# Designing a minibinder for an acyl-CoA thioesterase

The starting design is an 81-residue minibinder that lays a strand and a helix against an acyl-CoA thioesterase from a Gemmatimonadota bacterium.

Target: MSKHPTTRRFHVKIPVRFRDLDPMGHVNNSVYFTYLEVARTAYWQELHHDYSYDVLDFVVARAECDYVSAAVLREIVRVEVWMSRIGTTSFVLDYEMFDEASDRLVARGRTVQVMIDTKTGRPRPIEPALRERLRSFAEHWGARPEE

Starting design: MSEEEEEVVEILKEVMKQFGAEASRAKVEPDEDDGDDRIRIKVYDDDGFLYVEAVAEKDPGNHWRVVVELYLLVPLLLRRR

Modelled complex:
Amino acid sequence: MSKHPTTRRFHVKIPVRFRDLDPMGHVNNSVYFTYLEVARTAYWQELHHDYSYDVLDFVVARAECDYVSAAVLREIVRVEVWMSRIGTTSFVLDYEMFDEASDRLVARGRTVQVMIDTKTGRPRPIEPALRERLRSFAEHWGARPEE
Amino acid sequence: MSEEEEEVVEILKEVMKQFGAEASRAKVEPDEDDGDDRIRIKVYDDDGFLYVEAVAEKDPGNHWRVVVELYLLVPLLLRRR
């Protein structure tokens, strides 16, 4: 079987937990932001091949979630994430969440991250080496971020 | 404030906590453009600067959207000791 570039987006799979549910049996709307965080963390750690939390050298400046069809117990939420924009100090991640079994669209997300200098806490420019790494990783997973 | 609006406010406060914002200072403000289908919460720091804003929207199809902006990430970091 020949080697092919992946055409599937980077993703994580998150089983719905009983404690994620509201009294109506749906994943609480605030929990989807935790799902975004799980996906964003995994994306960044994989990009750097560094699975510590020390690798997270950005802060979130904006987060959005559109709720389409609530996830329920025993579903596995597949959170697909890709980089859609690389700015001067920031980058944008877009997300789509699906029920793994049915491909039902559950939710959409978007987050804006700002790179920080961990010593001063100030925003910093995305340096050329990091920019190339972001671009290459995004392209490996089928995205072409705007710059 | 209705029961539904109170539930939405609690969702927004919980989301804001996930980003490190202290929701105890949240103020619910009306949104003149969308009436009852939009809830806006603003959180101010001890100096009176707006640092977090969250909006929940419910469209006619009952789909919710939540947006959180952390305006004071830069000023908050600059003021930390």
């Amino acid at each position: 079987m020949s080697k092919h570039p992946t055409t599937r987006r980077f993703h994580v799979k998150i089983p719905v937990r009983f404690r994620d549910l509201d009294p109506m049996g749906h994943v609480n709307n605030s929990v989807y932001f935790t799902y975004l965080e799980v996906a964003r963390t995994a994306y960044w750690q994989e990009l750097h091949h560094d699975y510590s939390y020390d690798v997270l050298d950005f802060v979130v400046a904006r987060a959005e979630c559109d709720y389409v069809s609530a996830a329920v117990l025993r579903e596995i939420v597949r959170v697909e994430v890709w980089m859609s924009r690389i700015g001067t100090t920031s980058f944008v991640l877009d997300y789509e969440m699906f029920d793994e079994a049915s491909d039902r669209l559950v939710a959409r997300g978007r987050t804006v991250q700002v790179m920080i200098d961990t010593k001063t806490g100030r925003p910093r420019p995305i340096e050329p080496a990091l920019r190339e790494r972001l671009r290459s990783f995004a392209e490996h997973w089928g995205a072409r971020p705007e710059e | 404030m209705s029961e539904e609006e109170e539930e939405v406010v609690e969702i927004l406060k919980e989301v804001m906590k996930q980003f490190g914002a202290e929701a105890s200072r949240a103020k619910v403000e009306p949104d003149e453009d969308d009436g009852d289908d939009r809830i806006r919460i603003k959180v101010y720091d001890d100096d009176g600067f707006l640092y977090v804003e969250a909006v929940a929207e419910k469209d006619p199809g009952n789909h919710w959207r939540v947006v959180v902006e952390l305006y004071l990430l830069v000023p908050l970091l600059l003021r930390r000791r």

The binder's third strand pairs backbone to backbone with the target strand running from Ala61 to Tyr67. Its first helix rests on the target's Asn29, Ser30, Phe33 and Thr34, and a loop after the strand reaches the target's Val59 and Gly121.

All structures and effects on binding here are a prediction model's estimates, not measurements. Each trial is compared with the parent sequence, the best design so far, which changes only when a variant outranks it. Substitutions are always in the binder.

## Trial 1

Val67→Leu with Leu78→Trp lowers predicted affinity. Val67, in the pairing strand, lies against the target's Arg62 and Glu64, while loop residue Leu78 has no lasting contact. The variant cannot be placed reliably. Leucine favors strands less than valine does, but either substitution could be responsible.

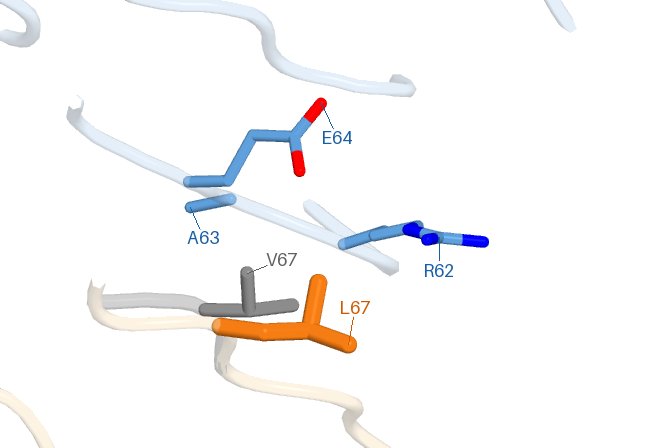
Val67→Leu beside target Arg62, Ala63 and Glu64, with the old side chain gray, the new one orange and target residues blue. Each close-up shows one of several predicted models, with close polar atoms joined by dashes; a bond that most other predictions lack is treated as absent in the text.

## Trial 2

With Gln18→Glu and Leu78→Arg, predicted binding is essentially unchanged. In the helix, glutamate keeps a hydrogen bond to the target's Thr34 and touches Ser30, but loses glutamine's bonds to their backbones, as expected without an amide donor. Arg78 makes no consistent contact, and binder His63 gains packing on target Tyr67.

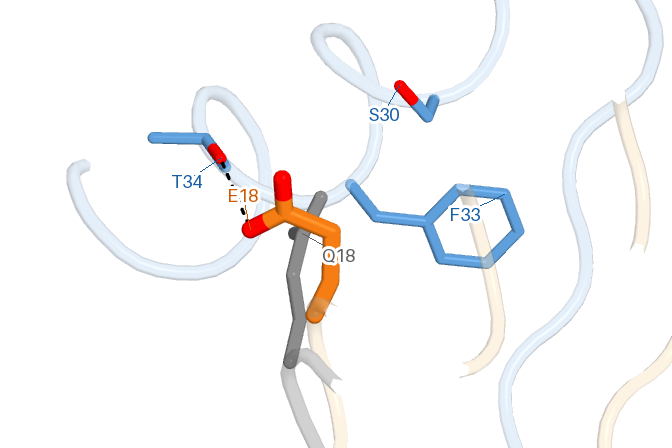
Gln18→Glu with target Ser30, Phe33 and Thr34.

## Trial 3

Val68→Tyr ranks lower. Val68 pairs through its backbone with the target's Ala63, and with tyrosine there the binding mode becomes uncertain. A large ring probably cannot fit without disturbing the paired strands.

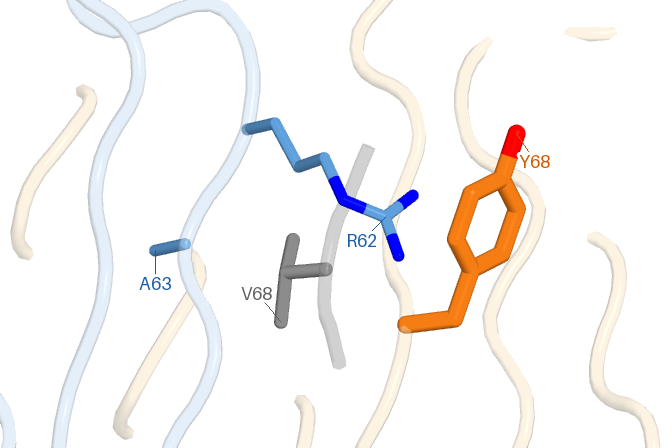
Val68→Tyr overlaid on the parent's pose, near target Arg62 and Ala63.

## Trial 4

Arg65→Val plus Glu69→Pro is predicted to bind more weakly, with no dependable pose. Both strand residues form salt bridges in the parent: Arg65 with the target's Glu64 and Asp66, and Glu69 with its Arg62. The substitutions remove those charges, and proline also tends to break strands.

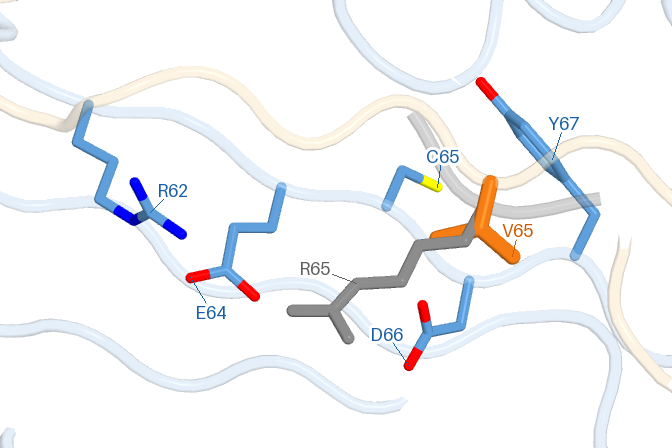
Arg65→Val overlaid on the parent's pose, near target Arg62, Glu64 and Asp66.

## Trial 5

Glu14→Pro and Leu73→Ile give a poorer predicted binder. Glu14 touches the target's Ser30 from the helix, and Leu73 meets target Val59 and Ala61 from the loop. The variant's placement is unclear. Proline distorting the helix is plausible, though the substitutions are not tested apart.

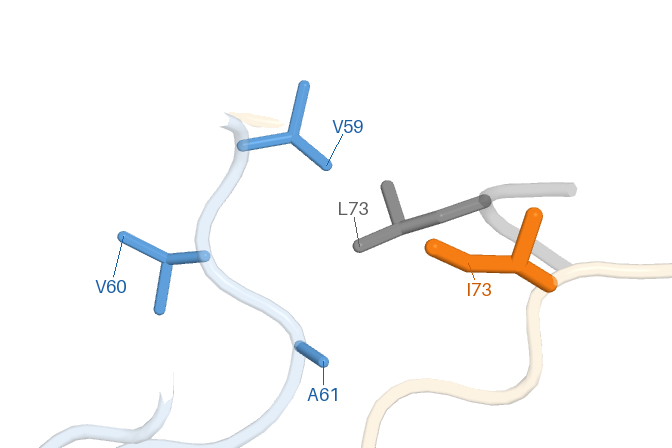
Leu73→Ile overlaid on the parent's pose, near target Val59, Val60 and Ala61.

## Trial 6

Trp64→Leu with Leu73→Phe raises predicted affinity, and this becomes the parent sequence. Leu64 preserves the strand's backbone bond and packing with target Tyr67, suggesting that a large ring is unnecessary. Phe73 gives up leucine's hold on target Val59 and Ala61, and binder Gln18 loses its bond to the backbone of target Thr34. These contacts do not explain the gain.

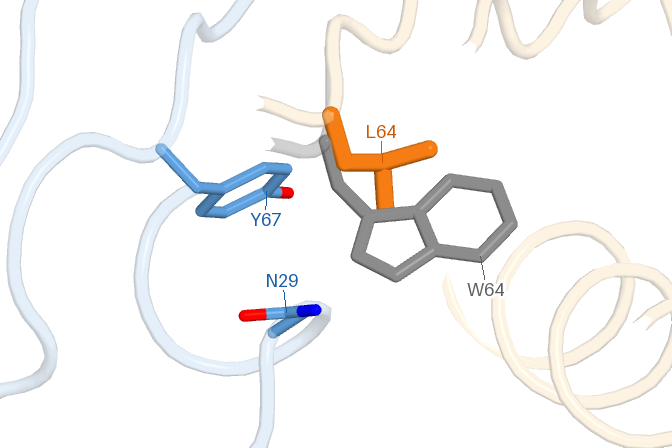
Trp64→Leu with target Asn29 and Tyr67.

## Trial 7

Predicted affinity falls sharply with Val15→Leu and Leu76→Val. Helix residue Val15 sits on the target's Ser30 and Phe33, and loop residue Leu76 now meets target Val59, Ile116 and Gly121. No clear pose emerges. Crowding under the helix or shorter reach from the loop could account for this.

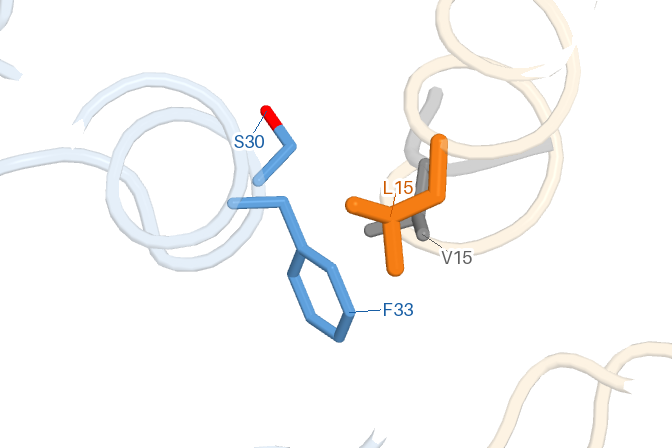
Val15→Leu with target Ser30 and Phe33.

## Trial 8

Arg80→Phe ranks about level with the parent sequence. Neither side chain engages the target consistently from this terminal loop. Binder helix contacts shift: Glu7 gains a hydrogen bond to target Asn29, for example, while Phe19 leaves target Phe33.

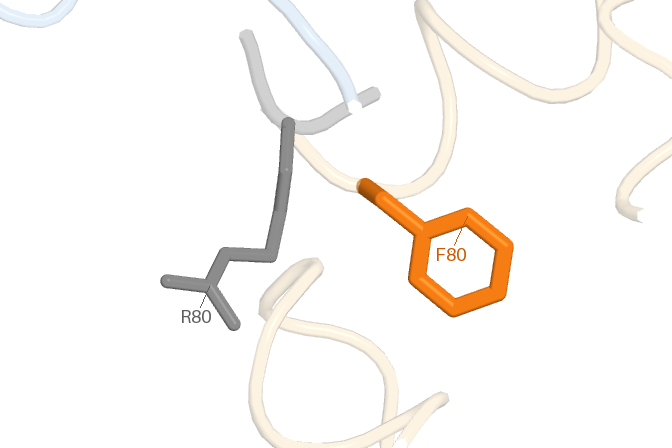
Arg80→Phe with the old binder overlaid on the new pose and no target residue close enough to draw.

## Trial 9

Arg65→Trp is predicted to bind far more weakly, and the complex is no longer well defined. Tryptophan is bulky and cannot form the strand's salt bridges to target Glu64 and Asp66. This lone substitution suggests that those bridges outweigh any repulsion from the target's nearby Arg62.

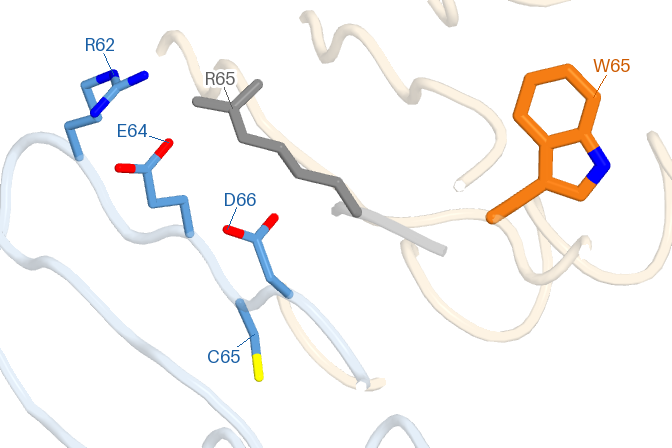
Arg65→Trp overlaid on the parent's pose, near target Arg62, Glu64 and Asp66.

## Trial 10

Ile11→Ala with Arg65→Tyr ranks much lower and yields no trustworthy pose. Alanine shortens the helix side chain resting on target Asn29, while tyrosine removes the charge facing target Glu64 and Asp66. The result fits a need for arginine's charge, although alanine may contribute.

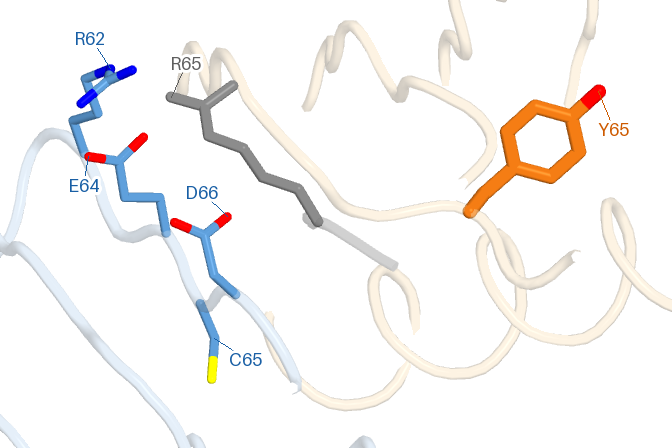
Arg65→Tyr overlaid on the parent's pose, near target Arg62, Glu64 and Asp66.

## Trial 11

Predicted binding is reduced by Ile11→Pro, which leaves the docking uncertain. Proline lacks isoleucine's reach toward target Asn29 and cannot donate a helical backbone hydrogen bond, so it may compromise both contact and helix.

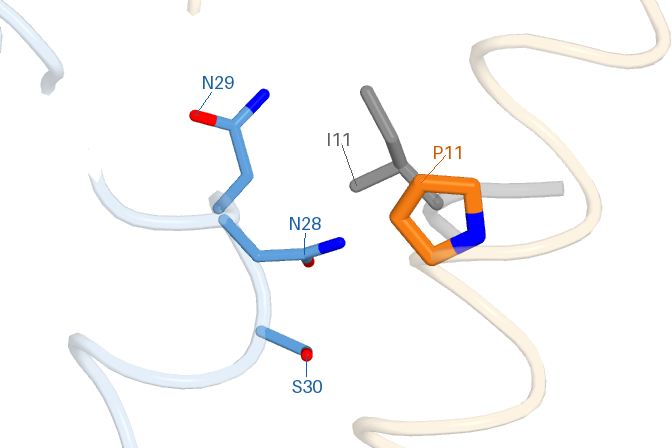
Ile11→Pro with target Asn28, Asn29 and Ser30.

## Trial 12

Val66→Tyr and Val67→Glu make a much poorer predicted binder, without a reliable pose. In the strand, Val66 pairs with target Cys65 and nestles against target Phe33 and Tyr67, where tyrosine may be too large. Glu67 would bring negative charge near the target's Glu64, though also near its Arg62.

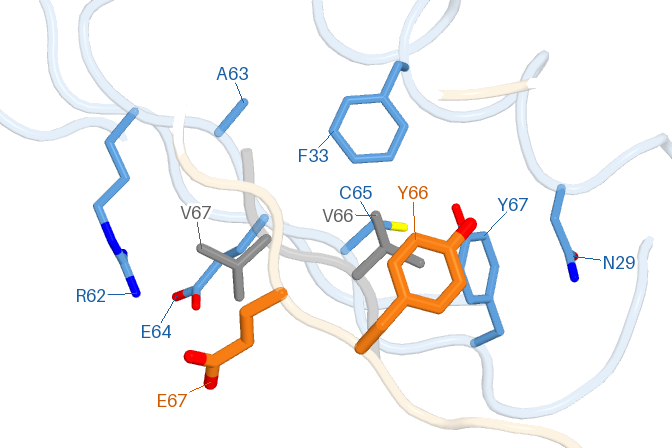
Val66→Tyr and Val67→Glu overlaid on the parent's pose, near target Phe33, Arg62, Glu64, Cys65 and Tyr67.

## Trial 13

Ile39→Val with Leu70→Val leaves predicted affinity about where it was. Position 39, in the first strand, makes no stable target contact either way. Val70 retains leucine's backbone bond and packing with target Ala61, so the smaller side chain seems sufficient. Neither substitution is kept.

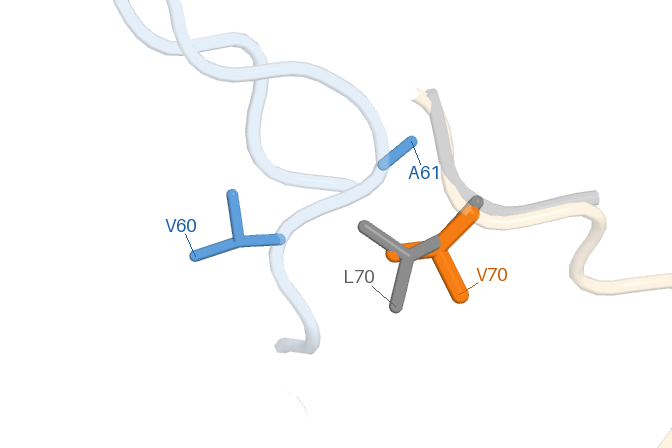
Leu70→Val with target Val60 and Ala61.

## Trial 14

Predicted binding barely changes with Ile11→Leu and Leu76→Ile. In the helix, Leu11 keeps target Asn29 and adds Ser30. In the loop, Ile76 keeps target Gly121 but loses Val59 and Ile116, and binder Arg65 no longer packs against target Asp66. Gains and losses may offset each other.

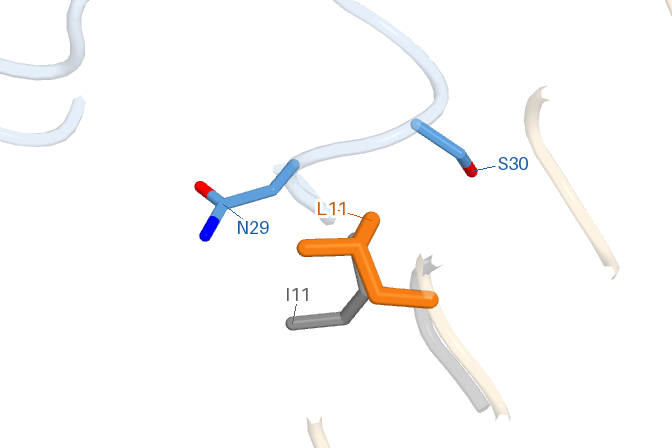
Ile11→Leu with target Asn29 and Ser30.

## Trial 15

Leu64→Tyr with Glu69→Tyr ranks lower, and the pose is in doubt. Leu64 pairs with and leans on target Tyr67, while Glu69 forms the salt bridge to target Arg62. Since the larger tryptophan was accommodated at position 64, the lost charge is the likelier cause, though it is not isolated.

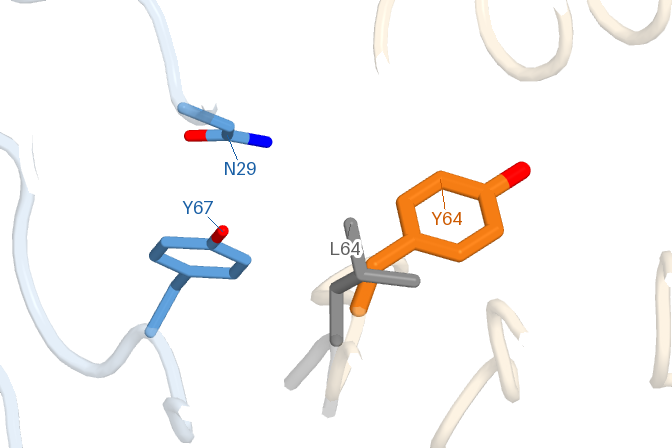
Leu64→Tyr with target Asn29 and Tyr67.

## Trial 16

Phe19→Ile and Leu64→Ile cause a large drop in predicted affinity, with no convincing placement. From the helix, Phe19 fills a hydrophobic patch formed by target Phe33, Val60 and Ala63, which isoleucine may underfill. Branching close to the backbone at position 64 could also fit poorly against target Tyr67.

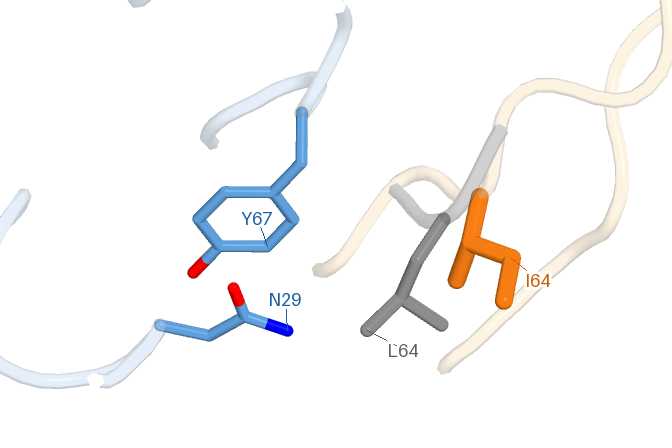
Leu64→Ile with target Asn29 and Tyr67.

## Trial 17

Val66→Phe plus Leu70→Ile is predicted to bind more weakly. Both strand positions keep their partners: target Phe33, Cys65 and Tyr67 for Phe66, and target Ala61 for Ile70. However, binder Arg65 loses its salt bridge to target Asp66, and binder Val67 leaves target Arg62. The added ring may nudge the strand out of place.

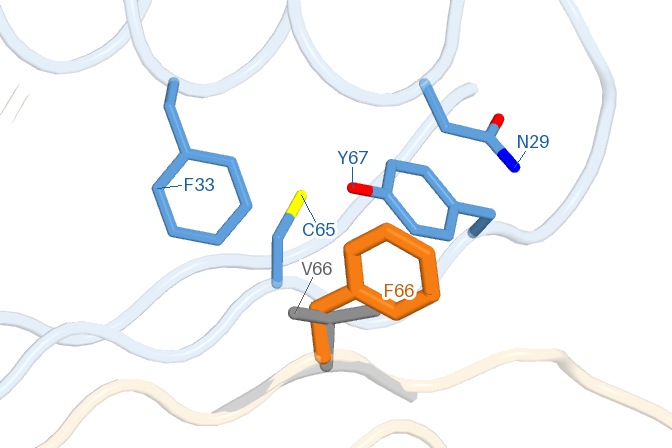
Val66→Phe with target Asn29, Phe33, Cys65 and Tyr67.

## Trial 18

His63→Ile improves predicted binding and is carried forward. At the start of the pairing strand, histidine bonds to the backbone of target Tyr67 and touches target Val68; isoleucine instead lies against target Asp66. Binder Gln18 regains its bond to the backbone of target Thr34, while binder Leu72 loses target Ala61 and Val114. Isoleucine's preference for strands may help, as the contacts alone give no clear explanation.

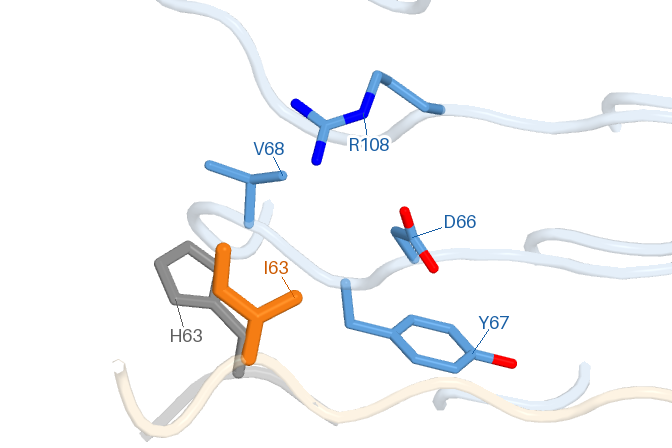
His63→Ile with target Asp66, Tyr67, Val68 and Arg108.

## Trial 19

Val52→Leu with Leu70→Val is predicted to bind much more tightly, and both are kept. Position 52, in the second strand, has no persistent target contact, and Val70 preserves the bond and packing with target Ala61. Binder Ile63 shifts from target Asp66 to Tyr67, which binder Leu64 stops packing against. Val70 gave no gain alongside Val39 in trial 13, so Leu52 may help through internal packing, but the parent also differs and neither substitution can take sole credit.

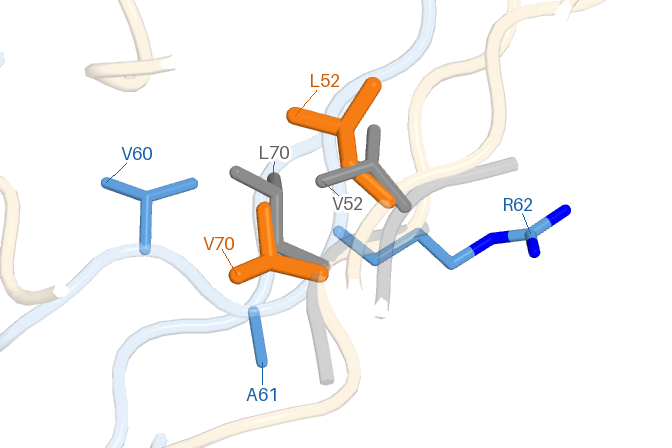
Leu70→Val and Val52→Leu with target Val60, Ala61 and Arg62.

## The best design and what the target wants

The trial 19 variant is the best overall, with a confidently modelled interface and far higher predicted affinity than the start. It carries Val52→Leu, His63→Ile, Trp64→Leu, Leu70→Val and Leu73→Phe.

Final design: MSEEEEEVVEILKEVMKQFGAEASRAKVEPDEDDGDDRIRIKVYDDDGFLYLEAVAEKDPGNILRVVVEVYLFVPLLLRRR

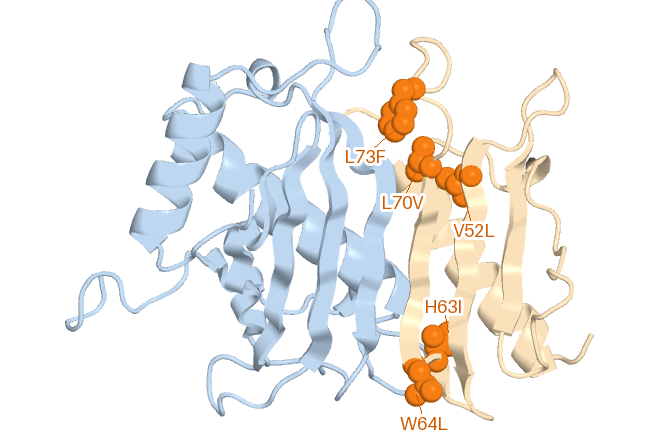
The final complex, with the target pale blue, the binder pale orange and side chains that differ from the start as orange spheres.

The predictions favor an unbroken strand whose binder positions 64, 66, 68 and 70 pair with target Tyr67, Cys65, Ala63 and Ala61. Compact valines suit positions 66 to 68 and 70, with isoleucine at 63 and leucine at 64. They also favor complementary charges: binder Arg65 facing target Glu64 and Asp66, and binder Glu69 facing target Arg62.

On the binder helix, the preferred pattern is isoleucine or leucine at 11, valine at 15, a hydrogen-bonding side chain at 18 for target Thr34, and Phe19 in the target's hydrophobic patch. In the final model, binder Phe73 also covers target Val59, Ala61 and Val114.

The predictions argue against proline in the contacting helix or strand, aromatic rings at binder positions 66 and 68, and loss of the charges at 65 and 69. Single substitutions support this at positions 11, 65 and 68; the remaining cautions rest on paired substitutions and are less certain.